A two-helix minibinder against a Quercus TF-B3 domain protein

The target is a TF-B3 domain-containing protein from Quercus, the oak genus. B3 domains are best known as DNA-binding modules of plant transcription factors.

Target sequence: MQKDQYNTPPTTSISHNYSTVASNTQEESTSMTLSTSFSPWTIIKKLTASDIGSLSRLLVQQSLVRQHILPFLGTDSVAKIESNGLSVTVFDQDSQSDYELVFKKWPSSKSYVFNGKWHENFVARRELKVGDIIGLYRDPCHSKFNFCVLLRAPHHQM

The binder is a 65-residue minibinder that meets the target with two helices.

Starting binder sequence: MTKEERAALLTYQIPRTRFRVLRQIARYKYVARQGGKGAKAELAELERQIYANMDRYDSPAIANN

The site is a mostly nonpolar patch of strands with polar edges. The target's Ile44, Ile133, Leu150 and Leu151 form its greasy center, with Trp41 and Leu64 nearby. Lys46 supplies positive charge, Pro154 lies in a loop, and several backbone groups are open to hydrogen bonds. In the starting design, binder helix 1 laid Val21, Leu22, Ile25 and Tyr28 on this patch, while helix 2 contributed Ile50, Tyr51, Met54, Asp55 and Tyr57.

Both the structures and the changes in binding described here were computed by a model, and nothing was measured. Each step altered the best design so far, called the reference. A variant took over that role only if its predicted affinity was higher.

1. The first step combined L22D, A26T, R33L and I50T, and predicted affinity was much lower. In the reference, the binder's Leu22 rested on the target's Trp41 and Leu150, and Ile50 on Leu151, while Ala26 and Arg33 had no steady contact. The model found no reliable placement for the variant, so its new contacts cannot be read. A likely factor is that L22D put a negative charge against a nonpolar surface.

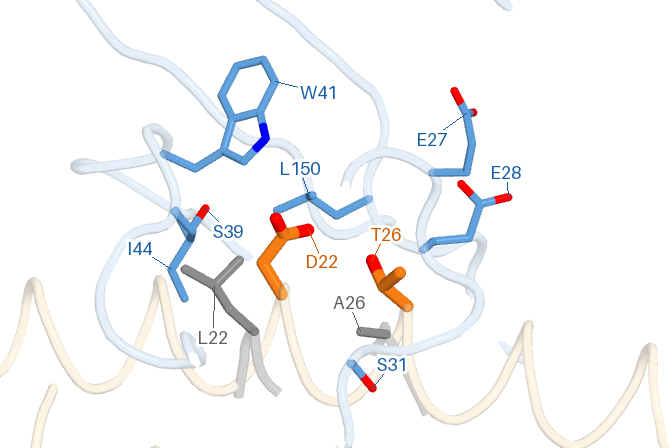
Close-up of L22D and A26T on the earlier design's pose, with old side chains gray, new ones orange and target residues, including Trp41 and Leu150, blue. Throughout, dashed lines are the polar contacts of just the one model drawn; the discussion ignores those that don't recur across predictions.

2. Next came L10I, Y51M, Y57W and D58K, which together were predicted to diminish binding sharply. Binder Tyr51 had touched the target's Lys46, Ile133, Leu151 and Pro154 and hydrogen-bonded to the backbone of Gly131. Tyr57 had bonded to the backbone of Ile44, and the backbone of Asp58 to Gln61. Leu10 had no steady contact. No trustworthy pose emerged, but methionine cannot replace the hydrogen bond of Tyr51's side chain, which may have contributed.

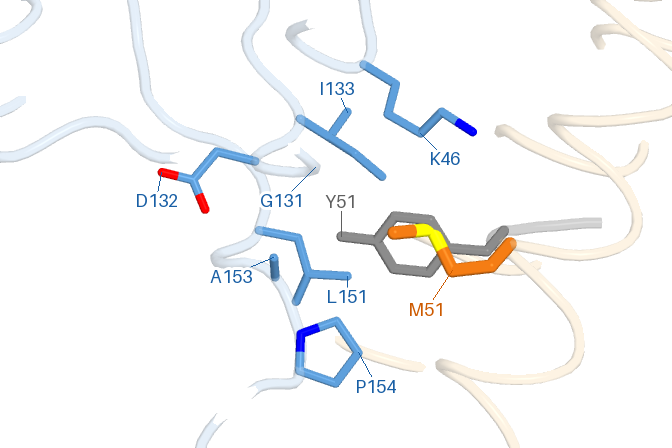
Close-up of Y51M on the earlier design's pose, with the target's Lys46, Gly131, Ile133 and Pro154 among the residues drawn.

3. The third step brought F19D, I25A, R27P and Y28M into helix 1. Predicted affinity fell a long way. Ile25 had been a central contact, lying on the target's Ile133, Leu150 and Leu151, and Tyr28 also met Leu151. Phe19 and Arg27 made only glancing contact with loop residues. The variant's pose was too uncertain to interpret. Cutting isoleucine down to alanine removes nonpolar surface at the center of the patch, a plausible part of the loss.

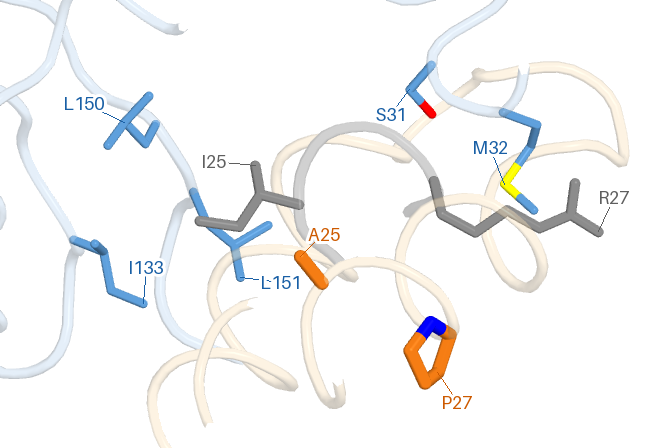
Close-up of R27P and I25A on the earlier design's pose, with the target's Ser31, Met32, Ile133, Leu150 and Leu151.

4. R16K, F19N, R56Y and N64L were then made together, and predicted affinity was higher. This variant became the reference. Lys16, Asn19 and Tyr56 had no steady contact with the target. Leu64, near the end of helix 2, now touched the target's Gln61, and its backbone hydrogen-bonded to Ser63, whereas Asn64 had touched nothing steadily. Tyr51 lost its contact with Leu151. The new contacts at position 64 may have helped, but the four replacements were never separated.

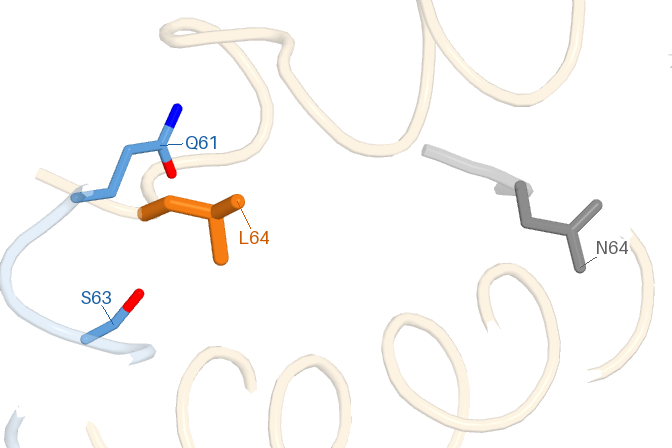
Close-up of N64L, with the old binder laid onto the new pose and the target's Gln61 and Ser63 drawn.

5. Against this new reference, K29V, M54Q, Y57L and N65Y were predicted to diminish binding severely. Lys29 had hydrogen-bonded to the backbone of the target's Leu150, and Tyr57 to that of Ile44. Met54 had covered Ile44, Lys45, Lys46 and Ile133, while Asn65 only grazed Gln61. The model gave no dependable pose. Two side chains that could hydrogen-bond became purely nonpolar, which probably cost something, though the set does not show how much.

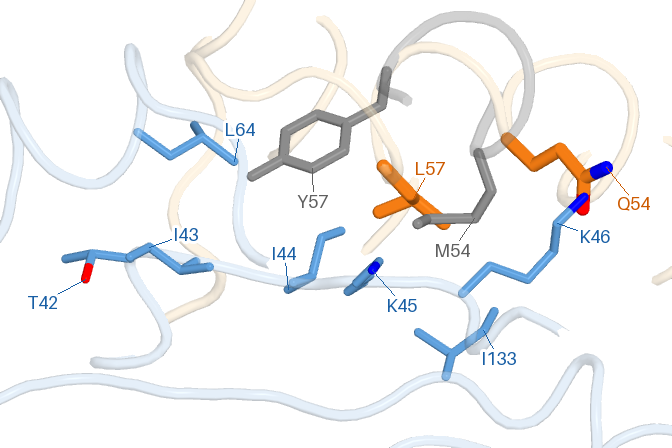
Close-up of M54Q and Y57L on the earlier design's pose, with target residues including Ile44, Lys46, Leu64 and Ile133.

6. V21A, K29R, E47L and D55N followed, with much lower predicted affinity. Val21 had sat on the target's Ile44, and Lys29 had bonded to the backbone of Leu150. Glu47 had touched Pro154 and hydrogen-bonded to His156, and Asp55 had formed a salt bridge with Lys46. The predicted placement was again unreliable. E47L and D55N each removed a negative charge, and losing the one opposite Lys46 is a reasonable suspect.

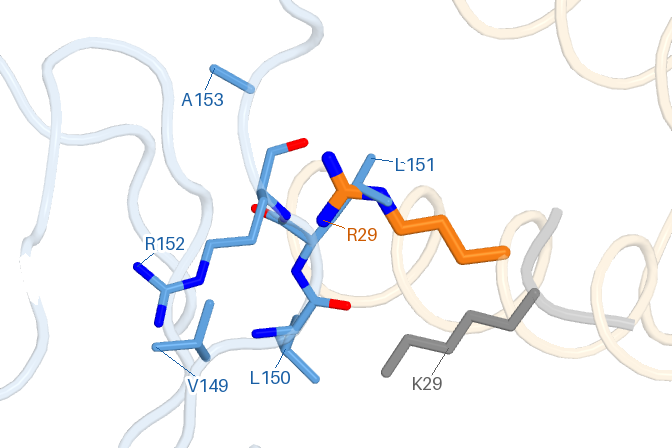
Close-up of K29R on the earlier design's pose, with the target's Val149, Leu150, Leu151, Arg152 and Ala153.

7. Step 7 joined P15G, R18A, E47F and L64N, the last restoring the starting residue at position 64. The model predicted far weaker binding. Arg18 had hydrogen-bonded to the backbone of the target's Thr42 and lain against Thr42 and Ile44, whereas Pro15 only grazed Gln67. Glu47 and Leu64 had the contacts already described. No clear pose was obtained. Alanine is too short and nonpolar to replace arginine's reach and hydrogen bond, one probable source of the loss.

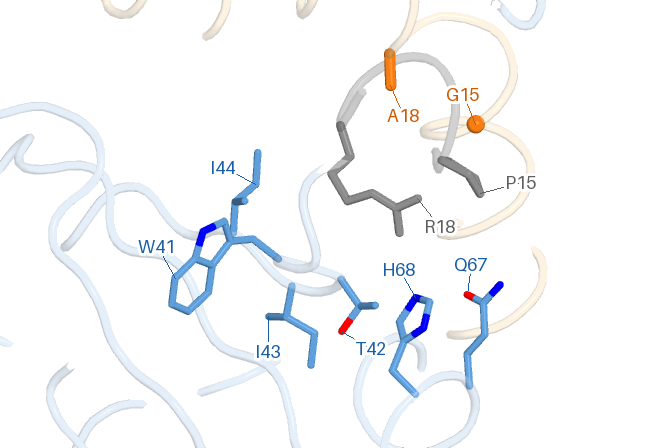
Close-up of R18A and P15G on the earlier design's pose, with target residues including Trp41, Thr42, Ile44 and Gln67.

8. With R18N, R23K, E47R and D58A, predicted affinity was again much lower, but this time the pose could be read. Asn18 still bonded to the target's backbone, at Trp41 and Thr42, and touched Ile44. Arg47 kept Pro154 and bonded to the backbone of Arg152. Lys23 lost Tyr6, and Ala58 lost both Lys46 and Gln61. The binder shifted, and Ile25 no longer met Ile133. The loss of polar contacts at 23 and 58 may have outweighed what was kept.

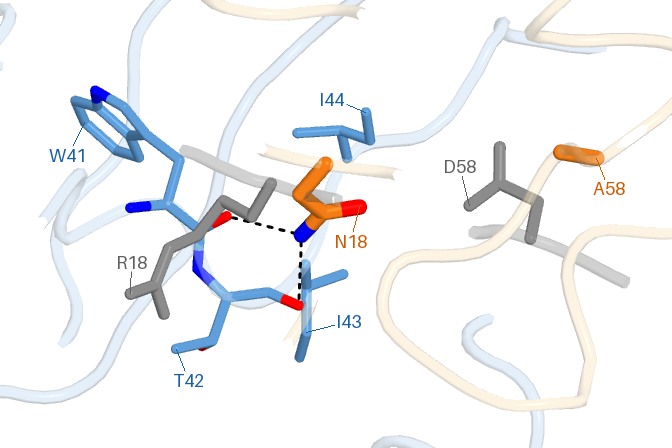
Close-up of R18N and D58A, with the old binder laid onto the new pose and the target's Trp41, Thr42, Ile43 and Ile44.

9. Only two replacements, R18M and L64H, made up step 9, yet predicted affinity dropped steeply. The binder settled in a different pose. Met18 lay on the target's Ile133 and Leu151 instead of Thr42 and Ile44, and His64 had no steady contact. Methionine is long and nonpolar, so it may have favored the greasy center over the more polar edge where Arg18 had bonded to the backbone.

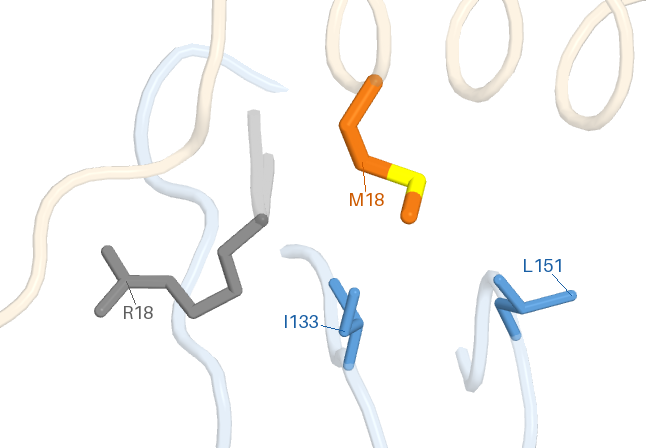
Close-up of R18M, with the old binder laid onto the new pose and the target's Ile133 and Leu151.

10. The set V21K, R23Q, D55E and L64F was also predicted to diminish binding by a large margin. Val21 had rested on the target's Ile44, Arg23 had touched and hydrogen-bonded to Tyr6, Asp55 had paired with Lys46, and Leu64 had met Gln61. The model could not place the variant with confidence. D55E keeps the negative charge, so charge loss there is no explanation; setting a charged lysine against Ile44 is a likelier one.

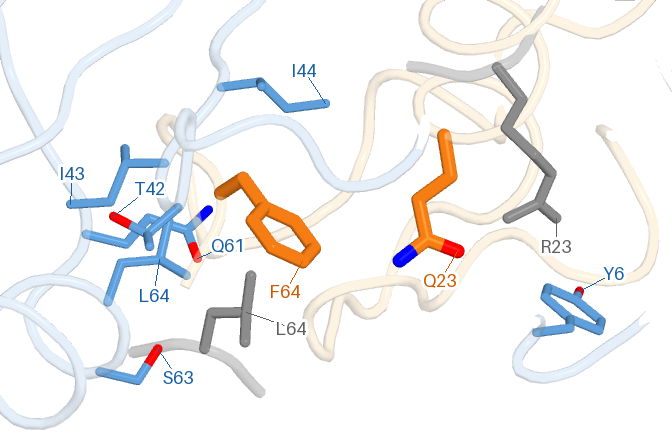
Close-up of L64F and R23Q on the earlier design's pose, with target residues including Tyr6, Ile44, Gln61 and Ser63.

11. P15V and R18M came next, and predicted affinity was much lower. The binder took up another pose, in which neither Val15 nor Met18 held steady contact with the target. Pro15 had contributed little before, while Arg18 had both bonded to the backbone of Thr42 and covered Ile44. Methionine has no group to replace that hydrogen bond, which may be why the original placement was lost.

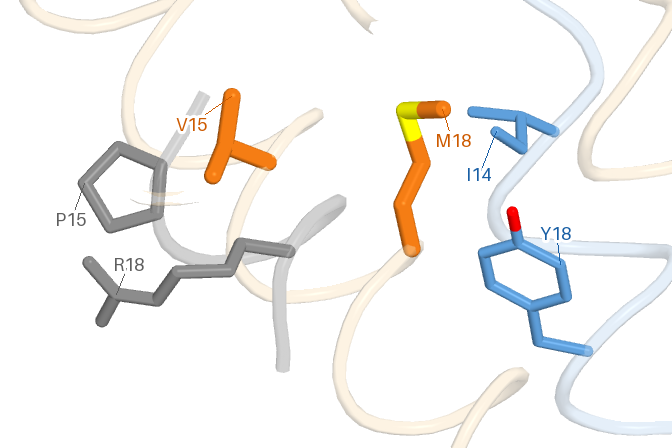
Close-up of R18M and P15V, with the old binder laid onto the new pose and the target's Ile14 and Tyr18.

12. Step 12 combined L10I, L22E, K29E and E47S, and was predicted to diminish binding greatly. Glu22 gave up the target's Trp41 and Leu150 for a hydrogen bond to Ser39. Glu29 and Ser47 kept only faint contact with Leu150 and Pro154, and Ile10 lost Leu10's contacts with Ser63 and Gln67. The pose shifted, and Tyr51 regained Leu151. One polar contact at position 22 was probably poor payment for the nonpolar contacts given up.

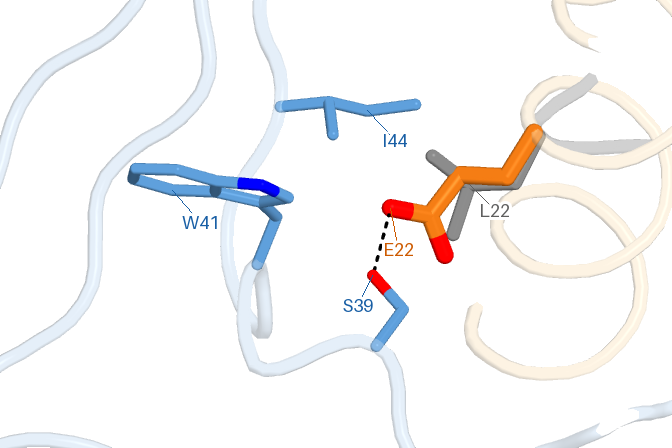
Close-up of L22E, with the old binder laid onto the new pose and the target's Ser39, Trp41 and Ile44.

13. A32E and Q49M were then tried as a pair, and predicted affinity was far lower. Neither Ala32 nor Gln49 had steady contact with the target in the reference, and the model gave no confident placement for the variant. The contacts therefore do not explain the result.

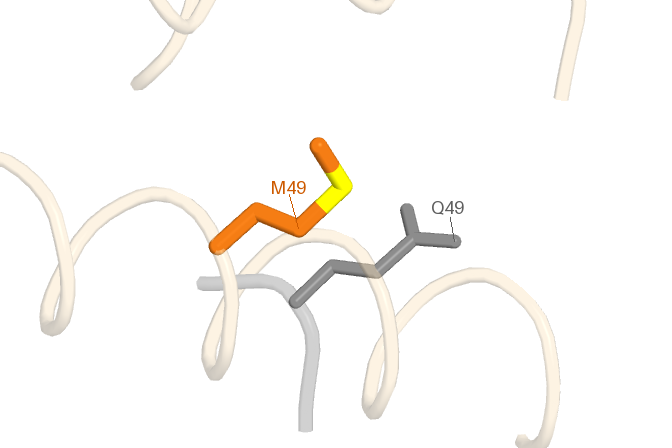
Close-up of Q49M on the earlier design's pose, with no target residue close enough to be drawn.

14. In step 14, K29Y, I50M, Y51W and Y57E all fell on contact positions, and the predicted loss was large. Lys29, Tyr51 and Tyr57 had each hydrogen-bonded to the target's backbone, at Leu150, Gly131 and Ile44, and Ile50 had touched Leu151. The variant had no trustworthy pose. Y57E set a negative charge beside the nonpolar Ile44 and Leu64, a likely contributor among several.

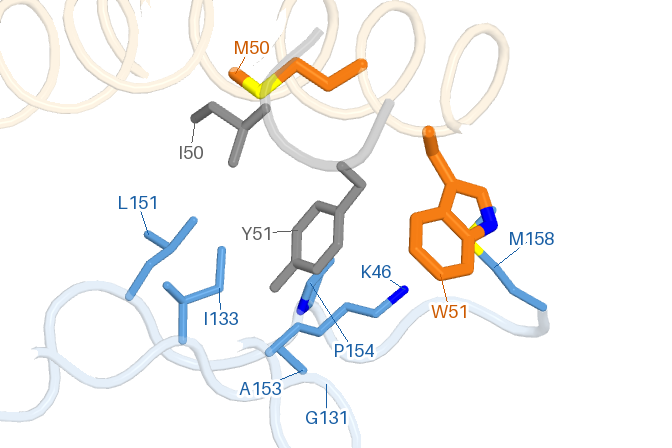
Close-up of Y51W and I50M on the earlier design's pose, with target residues including Lys46, Gly131, Ile133, Leu151 and Pro154.

15. E47L and N65L were predicted to weaken binding markedly. Glu47 had touched the target's Pro154 and hydrogen-bonded to His156, while Asn65 only brushed Gln61. The resulting pose was unreliable. Leucine can still meet a proline but cannot hydrogen-bond to a histidine, so the loss at position 47 may matter, although N65L was never tested alone.

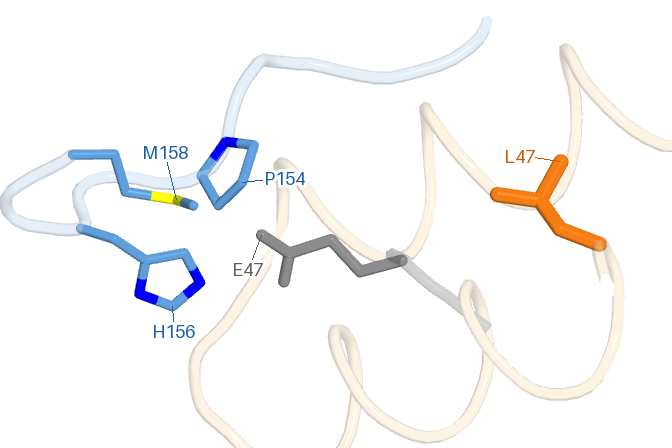
Close-up of E47L on the earlier design's pose, with the target's Pro154, His156 and Met158.

16. I25W and L64M gave much lower predicted affinity. Ile25 had filled the space over the target's Ile133, Leu150 and Leu151, and Leu64 had met Gln61. No dependable pose came back. Tryptophan is nonpolar enough for this patch but far bulkier than isoleucine, so crowding is a fair guess.

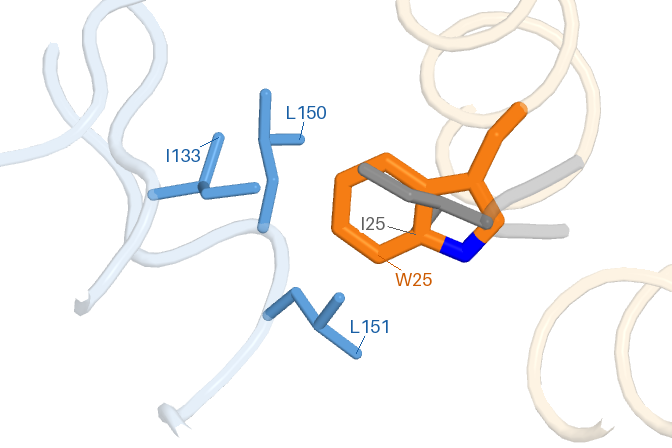
Close-up of I25W with the target's Ile133, Leu150 and Leu151.

17. Q24L and P60L were predicted to boost binding, and the variant became the new reference. Neither position had steady contact with the target before or after. Instead the pose shifted: Leu10 touched Gln67, Ile14 touched Leu64 and Ala61 touched Gln61. In exchange, Leu22 left Trp41, and Asp58 lost its bonds to Lys46 and Gln61. The contacts do not show how the two replacements caused this, or which mattered more.

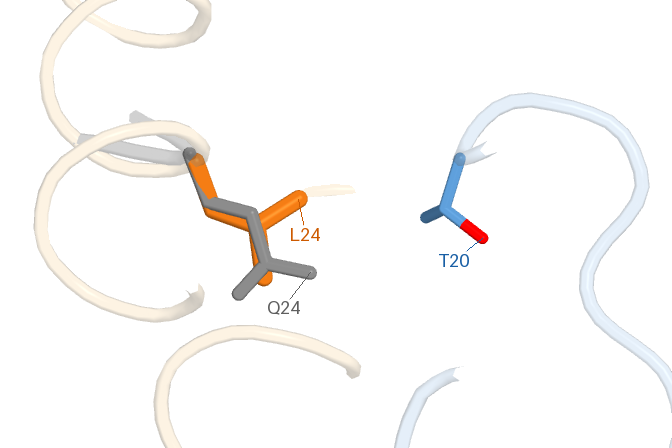
Close-up of Q24L, with the old binder laid onto the new pose and the target's Thr20.

18. A32E and Q49M returned, now on the updated reference, and predicted affinity was essentially unchanged, so the reference stayed. Gln49 had by now gained contact with the target's Asn17; Met49 exchanged it for a faint touch on Tyr18, and Glu32 touched nothing. The same pair had gone with a large predicted loss in step 13, so its effect depended on the surrounding design. The contacts do not say why.

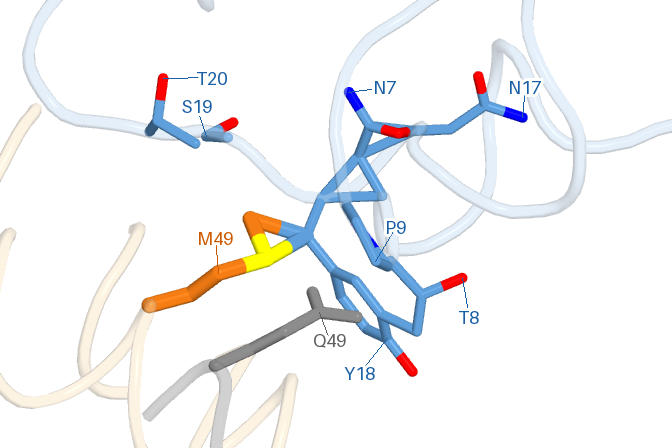
Close-up of Q49M with target residues including Asn7, Asn17, Tyr18 and Ser19.

19. The last step paired R20Y with V21Y, and predicted affinity was much lower. Tyr20 gained contact with the target's Tyr6 and a hydrogen bond to its backbone, and Arg18 bonded to the backbone of Trp41. But Tyr21 barely reached Ile44, which Val21 had covered, and the pose shifted. Tyrosine is much larger than valine and may not fit there.

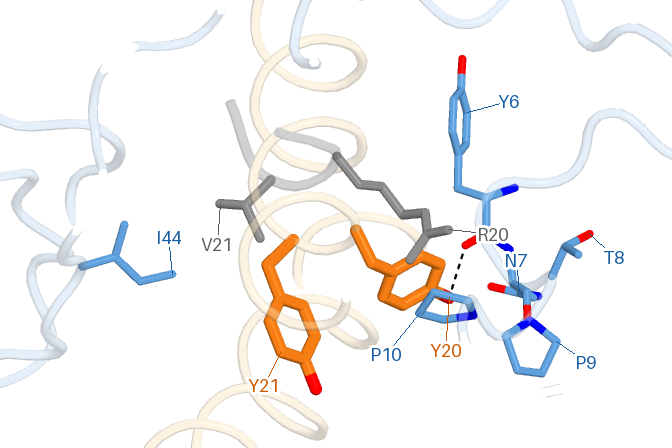
Close-up of R20Y and V21Y with target residues including Tyr6, Pro9, Pro10 and Ile44.

The best design overall was therefore the one from step 17, carrying R16K, F19N, Q24L, R56Y, P60L and N64L. Its predicted affinity was higher than that of the starting design, and its modelled interface was confident.

Final binder sequence: MTKEERAALLTYQIPKTRNRVLRLIARYKYVARQGGKGAKAELAELERQIYANMDYYDSLAIALN

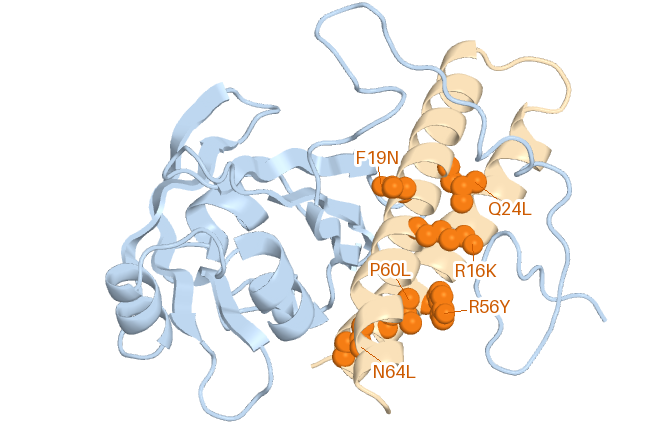
The whole final complex, with the target pale blue, the binder pale orange and the side chains that differ from the start shown as orange spheres.

What this target wants, according to the predictions, is a nonpolar core held in place by polar contacts at its edge. For the patch around the target's Ile44, Ile133, Leu150 and Leu151, they favor keeping Val21, Leu22, Ile25, Tyr28, Ile50 and Met54. Acids at 22, and side chains at 21 or 25 that were either smaller or much bulkier, appeared only in sets with large predicted losses.

Around that core, the predictions favor side chains that both cover surface and hydrogen-bond to the target's backbone: Arg18 at Thr42, Lys29 at Leu150, Tyr51 at Gly131 and Tyr57 at Ile44. No substitute tried at these positions held up, not even K29R, though each was tested in company. Asp55 suits Lys46, and since D55E also sat in a losing set, charge alone may not be enough. Glu47 is best kept beside Pro154, as all its substitutes came with large losses.

Other positions call for more caution. Leu64 arrived with a gain, and every later change to it accompanied a loss, yet it is not among the direct contacts of the final design, where Ala61, Ile62 and Asn65 cover that edge. Asp58 lost its contacts in the best design, so they do not seem essential. A32E and Q49M were tolerated only in the later design, a reminder to retest replacements away from the core whenever the pose moves. Above all, the predictions advise against putting charge on the greasy center, or giving up the backbone hydrogen bonds around it, and against changing several contact residues at once, which also hides the cause of any loss.